The target is the ribosomal silencing factor RsfS from Fibrobacter.

Target sequence: MTTRNDLPESIQLGASILFELRAQDVQLIDLRGIKDVTDYFLVATCESEAQMQAILNELHKEFKANKVPTLGVEYKEGVRWAVFDAGMDLMVHLFEEEKRAEISLDRLYADGKIEELNEEDFVREATKKSGDDNELV

Starting nanobody, numbered sequentially along the chain: QVQLQESGGGLVQPGGSLRLSCAASGFTFSKYFMYWVRQAPEKGLEWVSTILSKTLRTFYKDSVKGRFTVSRDNAKNTLYLQMNSLKPEDAAQYYCATDSDSDSPYDYRGQGTQVTVSS

The two are predicted to dock like this:
């Protein structure tokens, strides 16, 4: 799927979507063995509300298509912090730049393993979202 | 009309506890992230804690993690902050808040409730 076969497929999928939709400063925080809340955070910066919404919609669509359970999407028009919650597998945090600096999840969870992700490692084959899933609508 | 009303502040000795409440009305409380923020004299607003709307996940500023617990009761439109092991540096006006679609962070907040910690 990607060149990061060491990561769970849900993380590979989440990171690929973030990069395909041009999210900035993508971080992975590995929380396994440290916290009970979830195994991973993906944290990224968005430049606009429209970008946040596009990312959340794509995450929802593709995680459902891949049968990854989700608990919910935490988003409202006008927010500066949105969350895609995939339960024990993953939480994806999307921030406007100033809100990201204020909350600083990388500082709050510094006891986890923090890694800056590179777009080159998450390029998917053809990046087709719905070639075989034309009936999702 | 959005209304947020904090209560439960007061004077406490270091090491003491307080429980703040925030009554919300005029919006669909269960759909909004809720925040606790605080302001000490002559300082700006400081984020303290967040609780998500659906999954109820919680996040805390480093200096309060392990001492403060945020919770919400969506059926009662109420936000809570349990503050344990209070320190003099926790003394501030505490506000419950939510974000709106405006450019100003925490633009929906109440009048606040004062927490004073005397040594």
């Amino acid at each position: 799927m990607t060149t990061r076969n060491d990561l769970p497929e849900s993380i590979q999928l989440g990171a690929s979507i973030l990069f395909e939709l041009r999210a900035q400063d993508v971080q992975l925080i590995d929380l396994r063995g440290i916290k009970d809340v979830t195994d991973y955070f993906l944290v990224a910066t968005c430049e606009s509300e429209a970008q946040m919404q596009a990312i959340l919609n794509e995450l929802h669509k593709e995680f459902k298509a891949n049968k990854v359970p989700t608990l919910g999407v935490e988003y409202k028009e006008g927010v500066r912090w949105a969350v895609f919650d995939a339960g024990m597998d993953l939480m994806v945090h999307l921030f406007e730049e100033e809100k990201r600096a204020e909350i600083s999840l990388d500082r709050l969870y510094a006891d986890g393993k923090i890694e800056e992700l590179n777009e080159e490692d998450f390029v998917r084959e053809a990046t087709k979202k719905s070639g075989d899933d034309n009936e999702l609508v | 009309q959005v209304q947020l009303q904090e209560s439960g502040g007061g004077l406490v000795q270091p090491g003491g506890s307080l429980r703040l409440s925030c009554a919300a009305s005029g919006f669909t409380f269960s759909k909004y992230f809720m925040y606790w923020v605080r302001q000490a004299p002559e300082k700006g607003l400081e984020w303290v804690s967040t609780i998500l709307s659906k999954t109820l996940r919680t996040f805390y500023k480093d200096s309060v993690k392990g001492r403060f617990t945020v919770s919400r009761d969506n059926a009662k439109n109420t936000l809570y902050l349990q503050m344990n092991s209070l320190k003099p540096e926790d003394a501030a006006q505490y506000y419950c808040a939510t974000d709106s679609d405006s450019d100003s962070p925490y633009d929906y907040r109440g009048q606040g409730t004062q927490v004073t910690v005397s040594s």

All structures and binding changes described here are computational predictions, not experimental observations.

## Round 1: L52D

L52, in the nanobody's CDR2 loop, rests against the target's E74 and V83. With L52D, the modelled interface deteriorates, and the starting design remains the baseline. The variant cannot be placed reliably on the target. A likely reason is that aspartate removes a hydrophobic partner for V83 while bringing a negative charge close to E74.

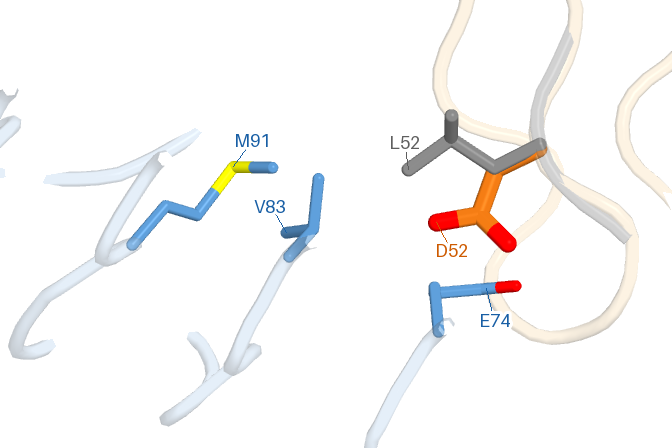
L52D overlaid on the earlier pose, with the old side chain in gray, the new one in orange and target residues E74, V83 and M91 in blue. Only one of the repeated predictions is pictured each time, with dashes for its possible hydrogen bonds; the text goes by what most predictions agree on, which may be fewer bonds.

## Round 2: Y106W

In CDR3, Y106 hydrogen-bonds to the target's K99 and E102 and also lies against E102. Y106W enlarges its ring, and the modelled interface deteriorates sharply. No dependable binding arrangement emerges, perhaps because tryptophan cannot reproduce the bonds made by the tyrosine hydroxyl.

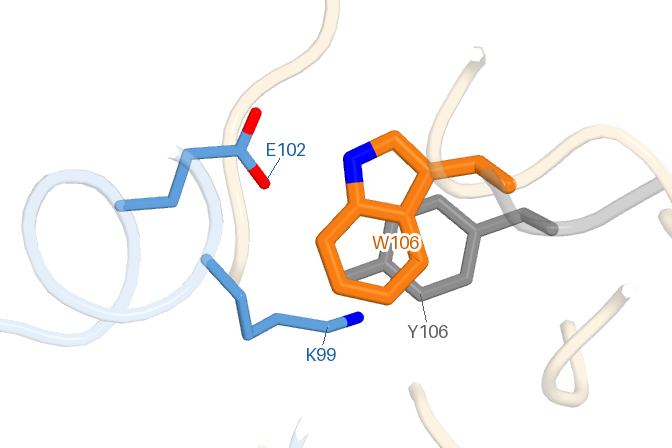
Y106W beside target residues K99 and E102.

## Round 3: S102T

The backbone of CDR3 residue S102 hydrogen-bonds to the target's R80. S102T adds a methyl group to the side chain. The modelled interface improves, and the mutation joins the baseline.

T102 keeps that bond, rests against R80 and forms a backbone-to-backbone hydrogen bond with the target's G78. Elsewhere, the binder's T55 and D103 lose hydrogen bonds to target residues D85 and R80, respectively. The branched threonine may more than compensate by steadying the loop against the target.

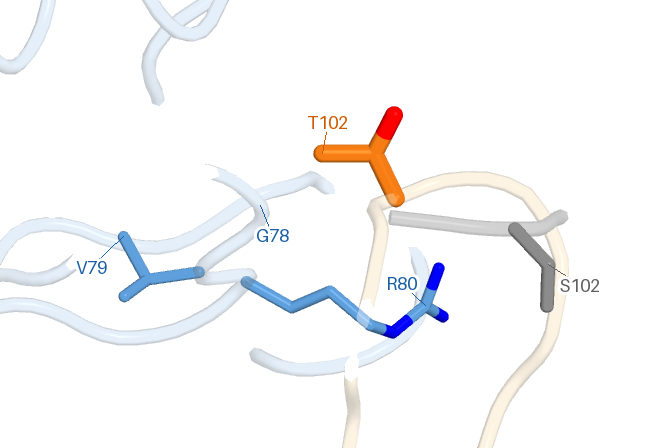
S102T near target residues G78, V79 and R80, with the old binder overlaid on the new pose.

## Round 4: S53H

S53 in CDR2 hydrogen-bonds to the target's E74 through both backbone and side chain. After S53H, the modelled interface improves, so the baseline becomes S53H+S102T. Histidine retains the backbone bond and trades the side-chain bond for close contact with E74. Its ring may offer a broader surface that is worth more here than the serine hydroxyl.

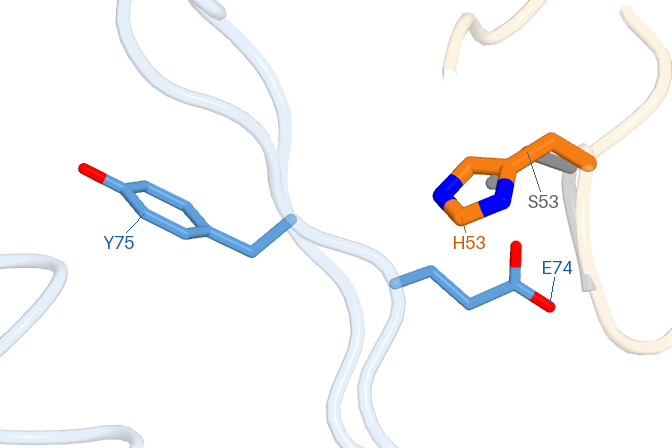
S53H with target residues E74 and Y75.

## Round 5: K31Y

K31Y puts an aromatic ring in CDR1, where the lysine only grazes the target's K76. The modelled interface deteriorates substantially, and the mutation is dropped. Tyrosine actually makes closer contact with K76, so the contacts do not explain the decline.

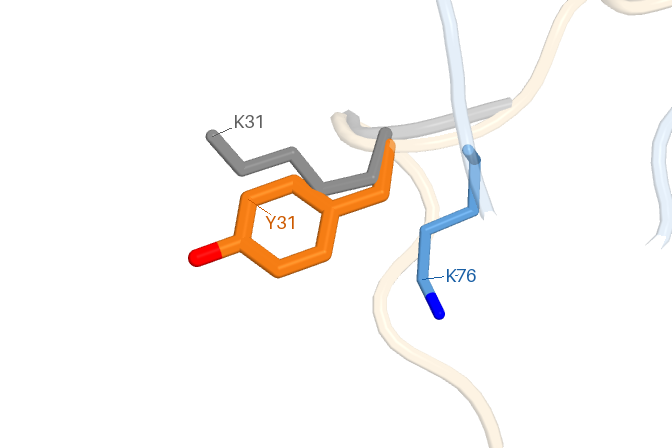
K31Y next to the target's K76.

## Round 6: Y106N

Y106N substitutes a small amide for the tyrosine that bonds to the target's K99 and E102. The result is a large deterioration in the modelled interface, with the binder's position left uncertain. Asparagine can form hydrogen bonds, but it is probably too short to reach the same partners.

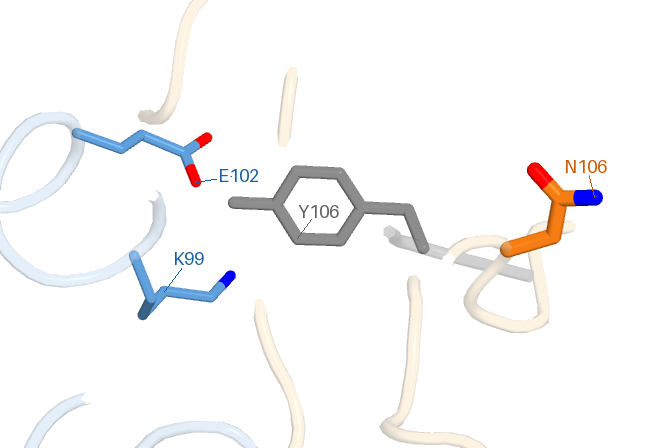
Y106N overlaid on the earlier pose, near target residues K99 and E102.

## Round 7: S100L

S100 in CDR3 makes only glancing contact with the target's E77 and G78. With S100L, the modelled interface deteriorates markedly, so serine stays.

Leucine finds no lasting partner. The binder's D99 and P105 lose contact with the target's R80, and T102 loses its bond to the target's G78. Farther away, binder residues R57 and K65 gain hydrogen bonds to the target backbone, though K65 also approaches the target's like-charged K35. The bulkier side chain may be pushing CDR3 out of shape.

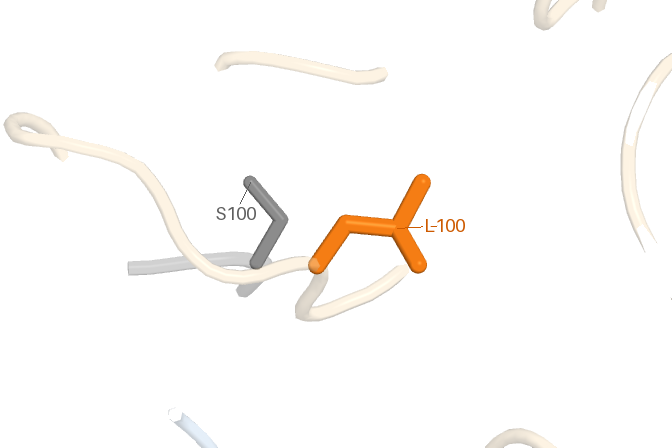
S100L, with no target residue close enough to be drawn.

## Round 8: K31D

K31D reverses the charge of the CDR1 lysine that brushes the target's K76. The modelled interface improves, making K31D+S53H+S102T the baseline.

D31 sits against K76 and forms a salt bridge with it. The binder's T55 also gains contact with the target's L71, and its D101 gains a backbone bond to the target's G78. Since tyrosine also removes the positive charge and does not help, the benefit likely comes from giving K76 a compact, oppositely charged partner.

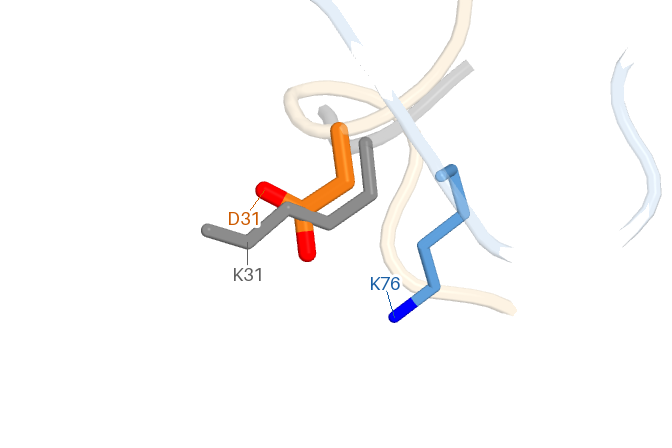
K31D next to the target's K76.

## Round 9: P105E

P105 in CDR3 leans on the target's R80, and P105E swaps its rigid ring for a flexible acid. The modelled interface deteriorates steeply. Glutamate makes no stable contact, even with the positive R80. The binder's D99 gains contact with the target's V79, but D101 and T102 lose their backbone bonds to the target's G78, and T55 parts from the target's L71. Proline probably helps hold the loop in shape.

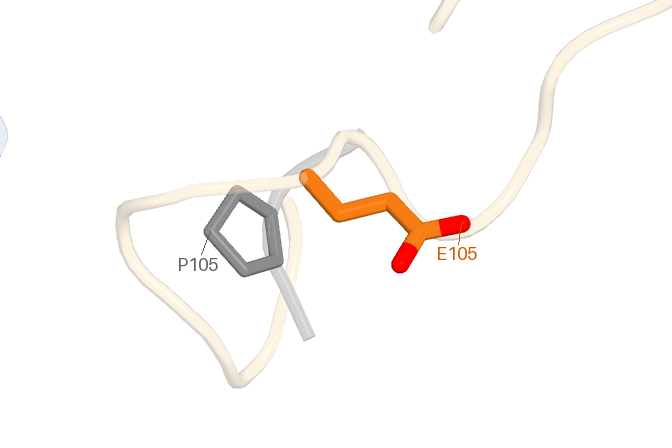
P105E with the old binder overlaid on the new pose and no target residue near enough to be drawn.

## Round 10: Y35K

Y35, in CDR1, lies against the target's W81. Under Y35K, the modelled interface deteriorates severely, and no trustworthy pose is found. Lysine presumably fits poorly because it replaces an aromatic contact with a charge that is costly to shield from water.

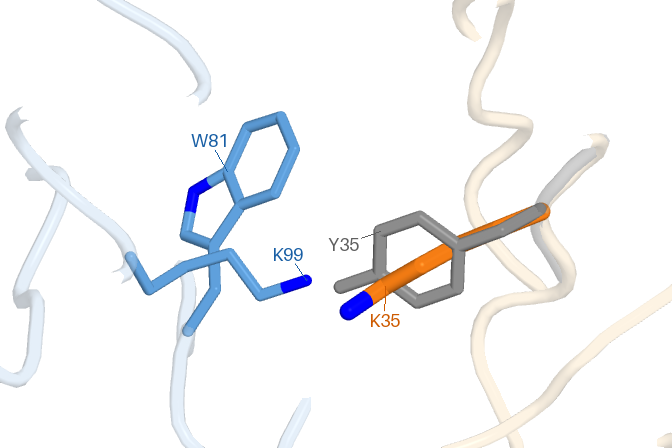
Y35K overlaid on the earlier pose, with target residues W81 and K99.

## Round 11: F33H

F33H makes a smaller, more polar ring of the CDR1 phenylalanine that touches the target's E74, W81 and V83. The modelled interface deteriorates greatly. The new contacts are uncertain, but the surface formed by W81 and V83 probably prefers a nonpolar partner.

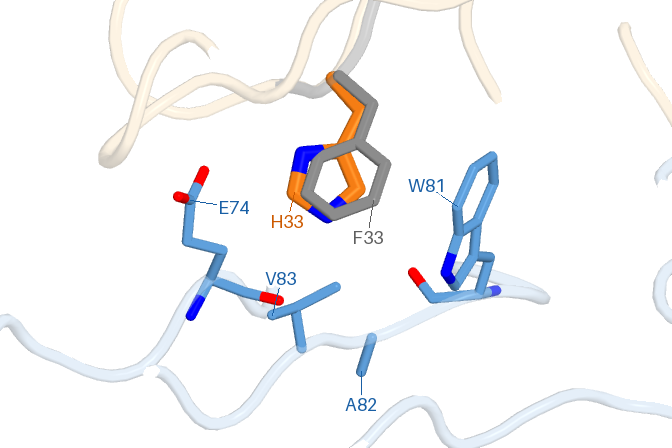
F33H overlaid on the earlier pose, with target residues E74, W81, A82 and V83.

## Round 12: P105L

P105L places a hydrophobic side chain where proline meets the target's R80. A large deterioration of the modelled interface follows, and the binder has no clear placement. With both glutamate and leucine faring poorly, proline's compact shape and backbone constraint seem more important than hydrophobicity alone.

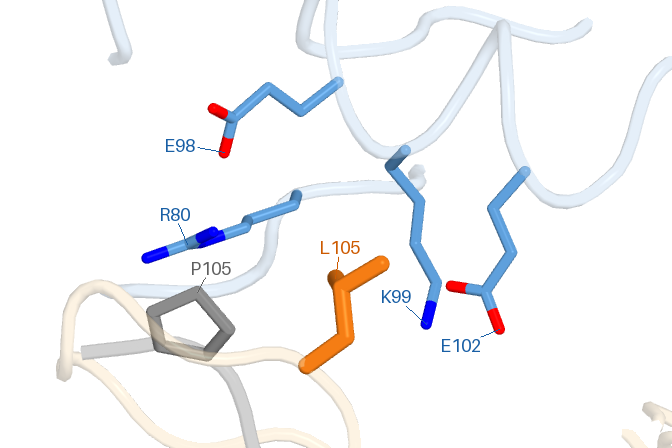
P105L among target residues R80, E98, K99 and E102.

## Round 13: Y106W

Y106W returns, this time on the K31D+S53H+S102T baseline, where the tyrosine still bonds to the target's K99 and E102. The modelled interface again deteriorates sharply.

Here the contacts can be read: tryptophan touches both residues but hydrogen-bonds to neither. The binder's H53 and T102 gain hydrogen bonds, while its W47, T55 and D99 lose contact with target residues E102, L71 and R80, respectively. This supports the idea that bulk cannot replace a well-placed hydroxyl.

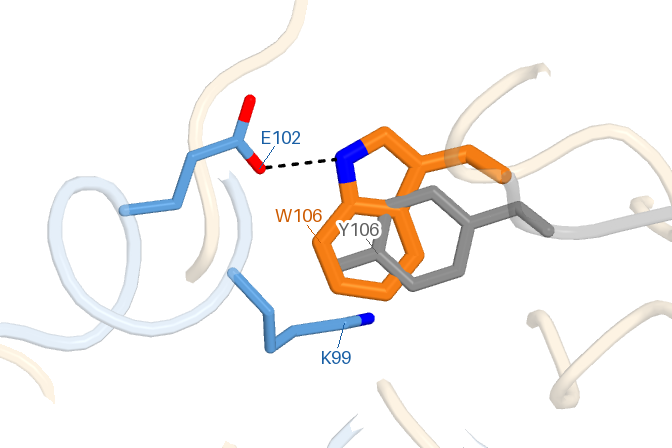
Y106W with target residues K99 and E102.

## Round 14: Y106K

Y106K introduces a positive charge where tyrosine links the target's K99 and E102. The modelled interface deteriorates heavily, leaving no reliable pose to inspect. Lysine could in principle pair with E102, but it lacks the ring and may be repelled by K99.

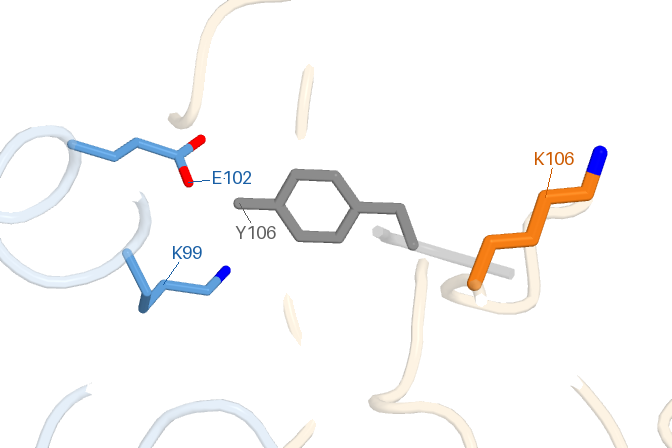
Y106K overlaid on the earlier pose, beside target residues K99 and E102.

## Round 15: F59A

F59 in CDR2 nestles among the target's F41, W81, H93, L105 and Y109. When F59A trims it to a methyl group, the modelled interface deteriorates drastically. The variant has no well-defined position on the target, plausibly because alanine leaves this largely aromatic pocket unfilled.

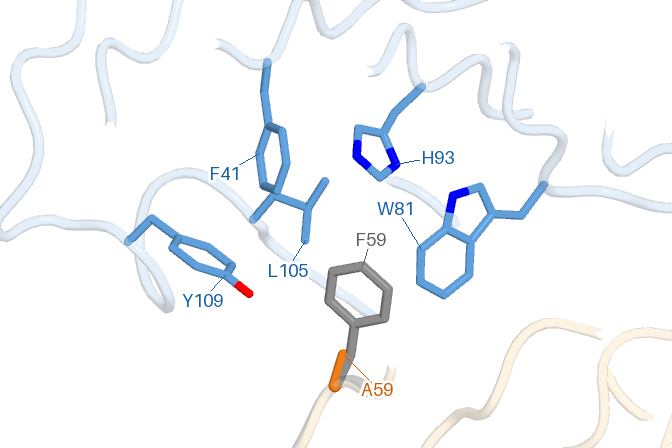
F59A overlaid on the earlier pose, among target residues F41, W81, H93, L105 and Y109.

## Round 16: K54N

K54 in CDR2 hydrogen-bonds to the backbone of the target's V73. It also lies along the neighboring E74, bonding to it through its own backbone. With K54N, the modelled interface deteriorates strongly, and the pose becomes uncertain. Asparagine may be too short to reach V73, and it offers no positive charge near E74.

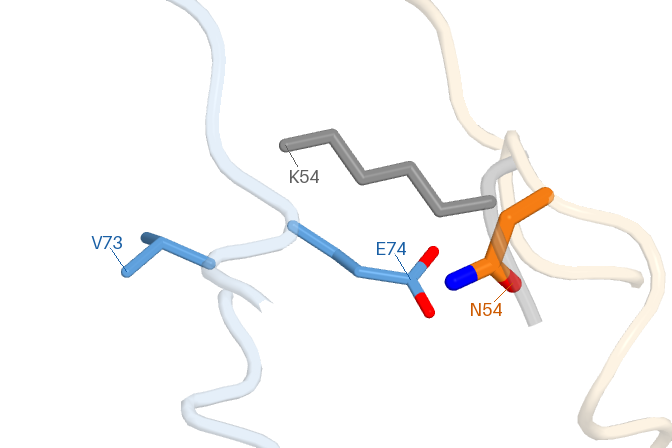
K54N overlaid on the earlier pose, with target residues V73 and E74.

## Round 17: L52F

L52F enlarges the CDR2 side chain that meets the target's E74 and V83. The modelled interface deteriorates, and leucine stays. Phenylalanine keeps both contacts and reaches the target's W81. The binder's H53 gains a hydrogen bond to E74, while its T55 loses contact with the target's L71. These contacts give no clear explanation, although the larger ring may crowd its neighbors.

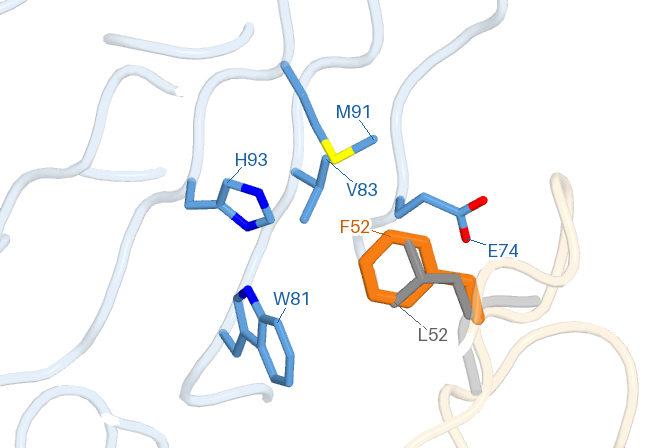
L52F with target residues E74, W81, V83, M91 and H93.

## The resulting design

The best design in the series is K31D+S53H+S102T. Its modelled interface is greatly improved over the start and is predicted with confidence.

Final sequence: QVQLQESGGGLVQPGGSLRLSCAASGFTFSDYFMYWVRQAPEKGLEWVSTILHKTLRTFYKDSVKGRFTVSRDNAKNTLYLQMNSLKPEDAAQYYCATDSDTDSPYDYRGQGTQVTVSS

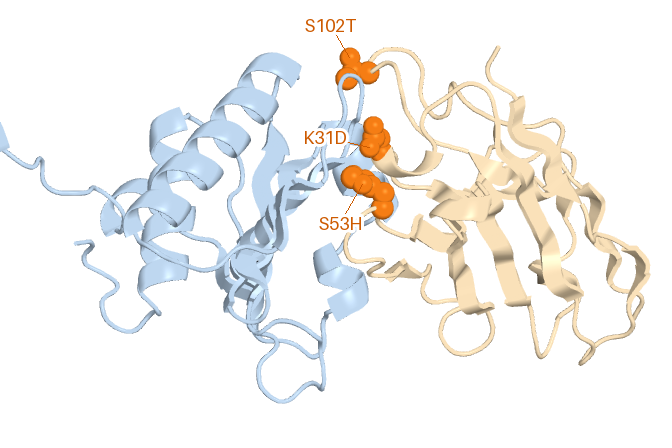
The final complex, with the target in pale blue, the binder in pale orange and the side chains of K31D+S53H+S102T as orange spheres.

## What RsfS wants from a binder

The predictions favor a snug, largely hydrophobic center. The binder's F33, Y35, T50 and F59 gather around the target's W81, with F59 filling the adjoining pocket, and leucine suits binder position 52 better than an acid or a larger ring. Framework residue W47 extends this surface to the target's E102, I103 and L108.

Around that center, they favor precisely placed polar groups. The backbone of binder residues 53 to 55 holds the target's E74, with histidine preferred at 53 and the long lysine at 54. Aspartate at binder position 31 complements the target's K76, and tyrosine at 106 bonds to the target's K99 and E102. In CDR3, a small serine at 100, threonine at 102 and proline at 105 appear to keep the loop against the target's G78 and R80.

The predictions argue against adding charge or polarity to the center, shrinking the binder's F59, replacing its P105 or Y106, or putting a bulky, uncharged side chain at its positions 31 or 100.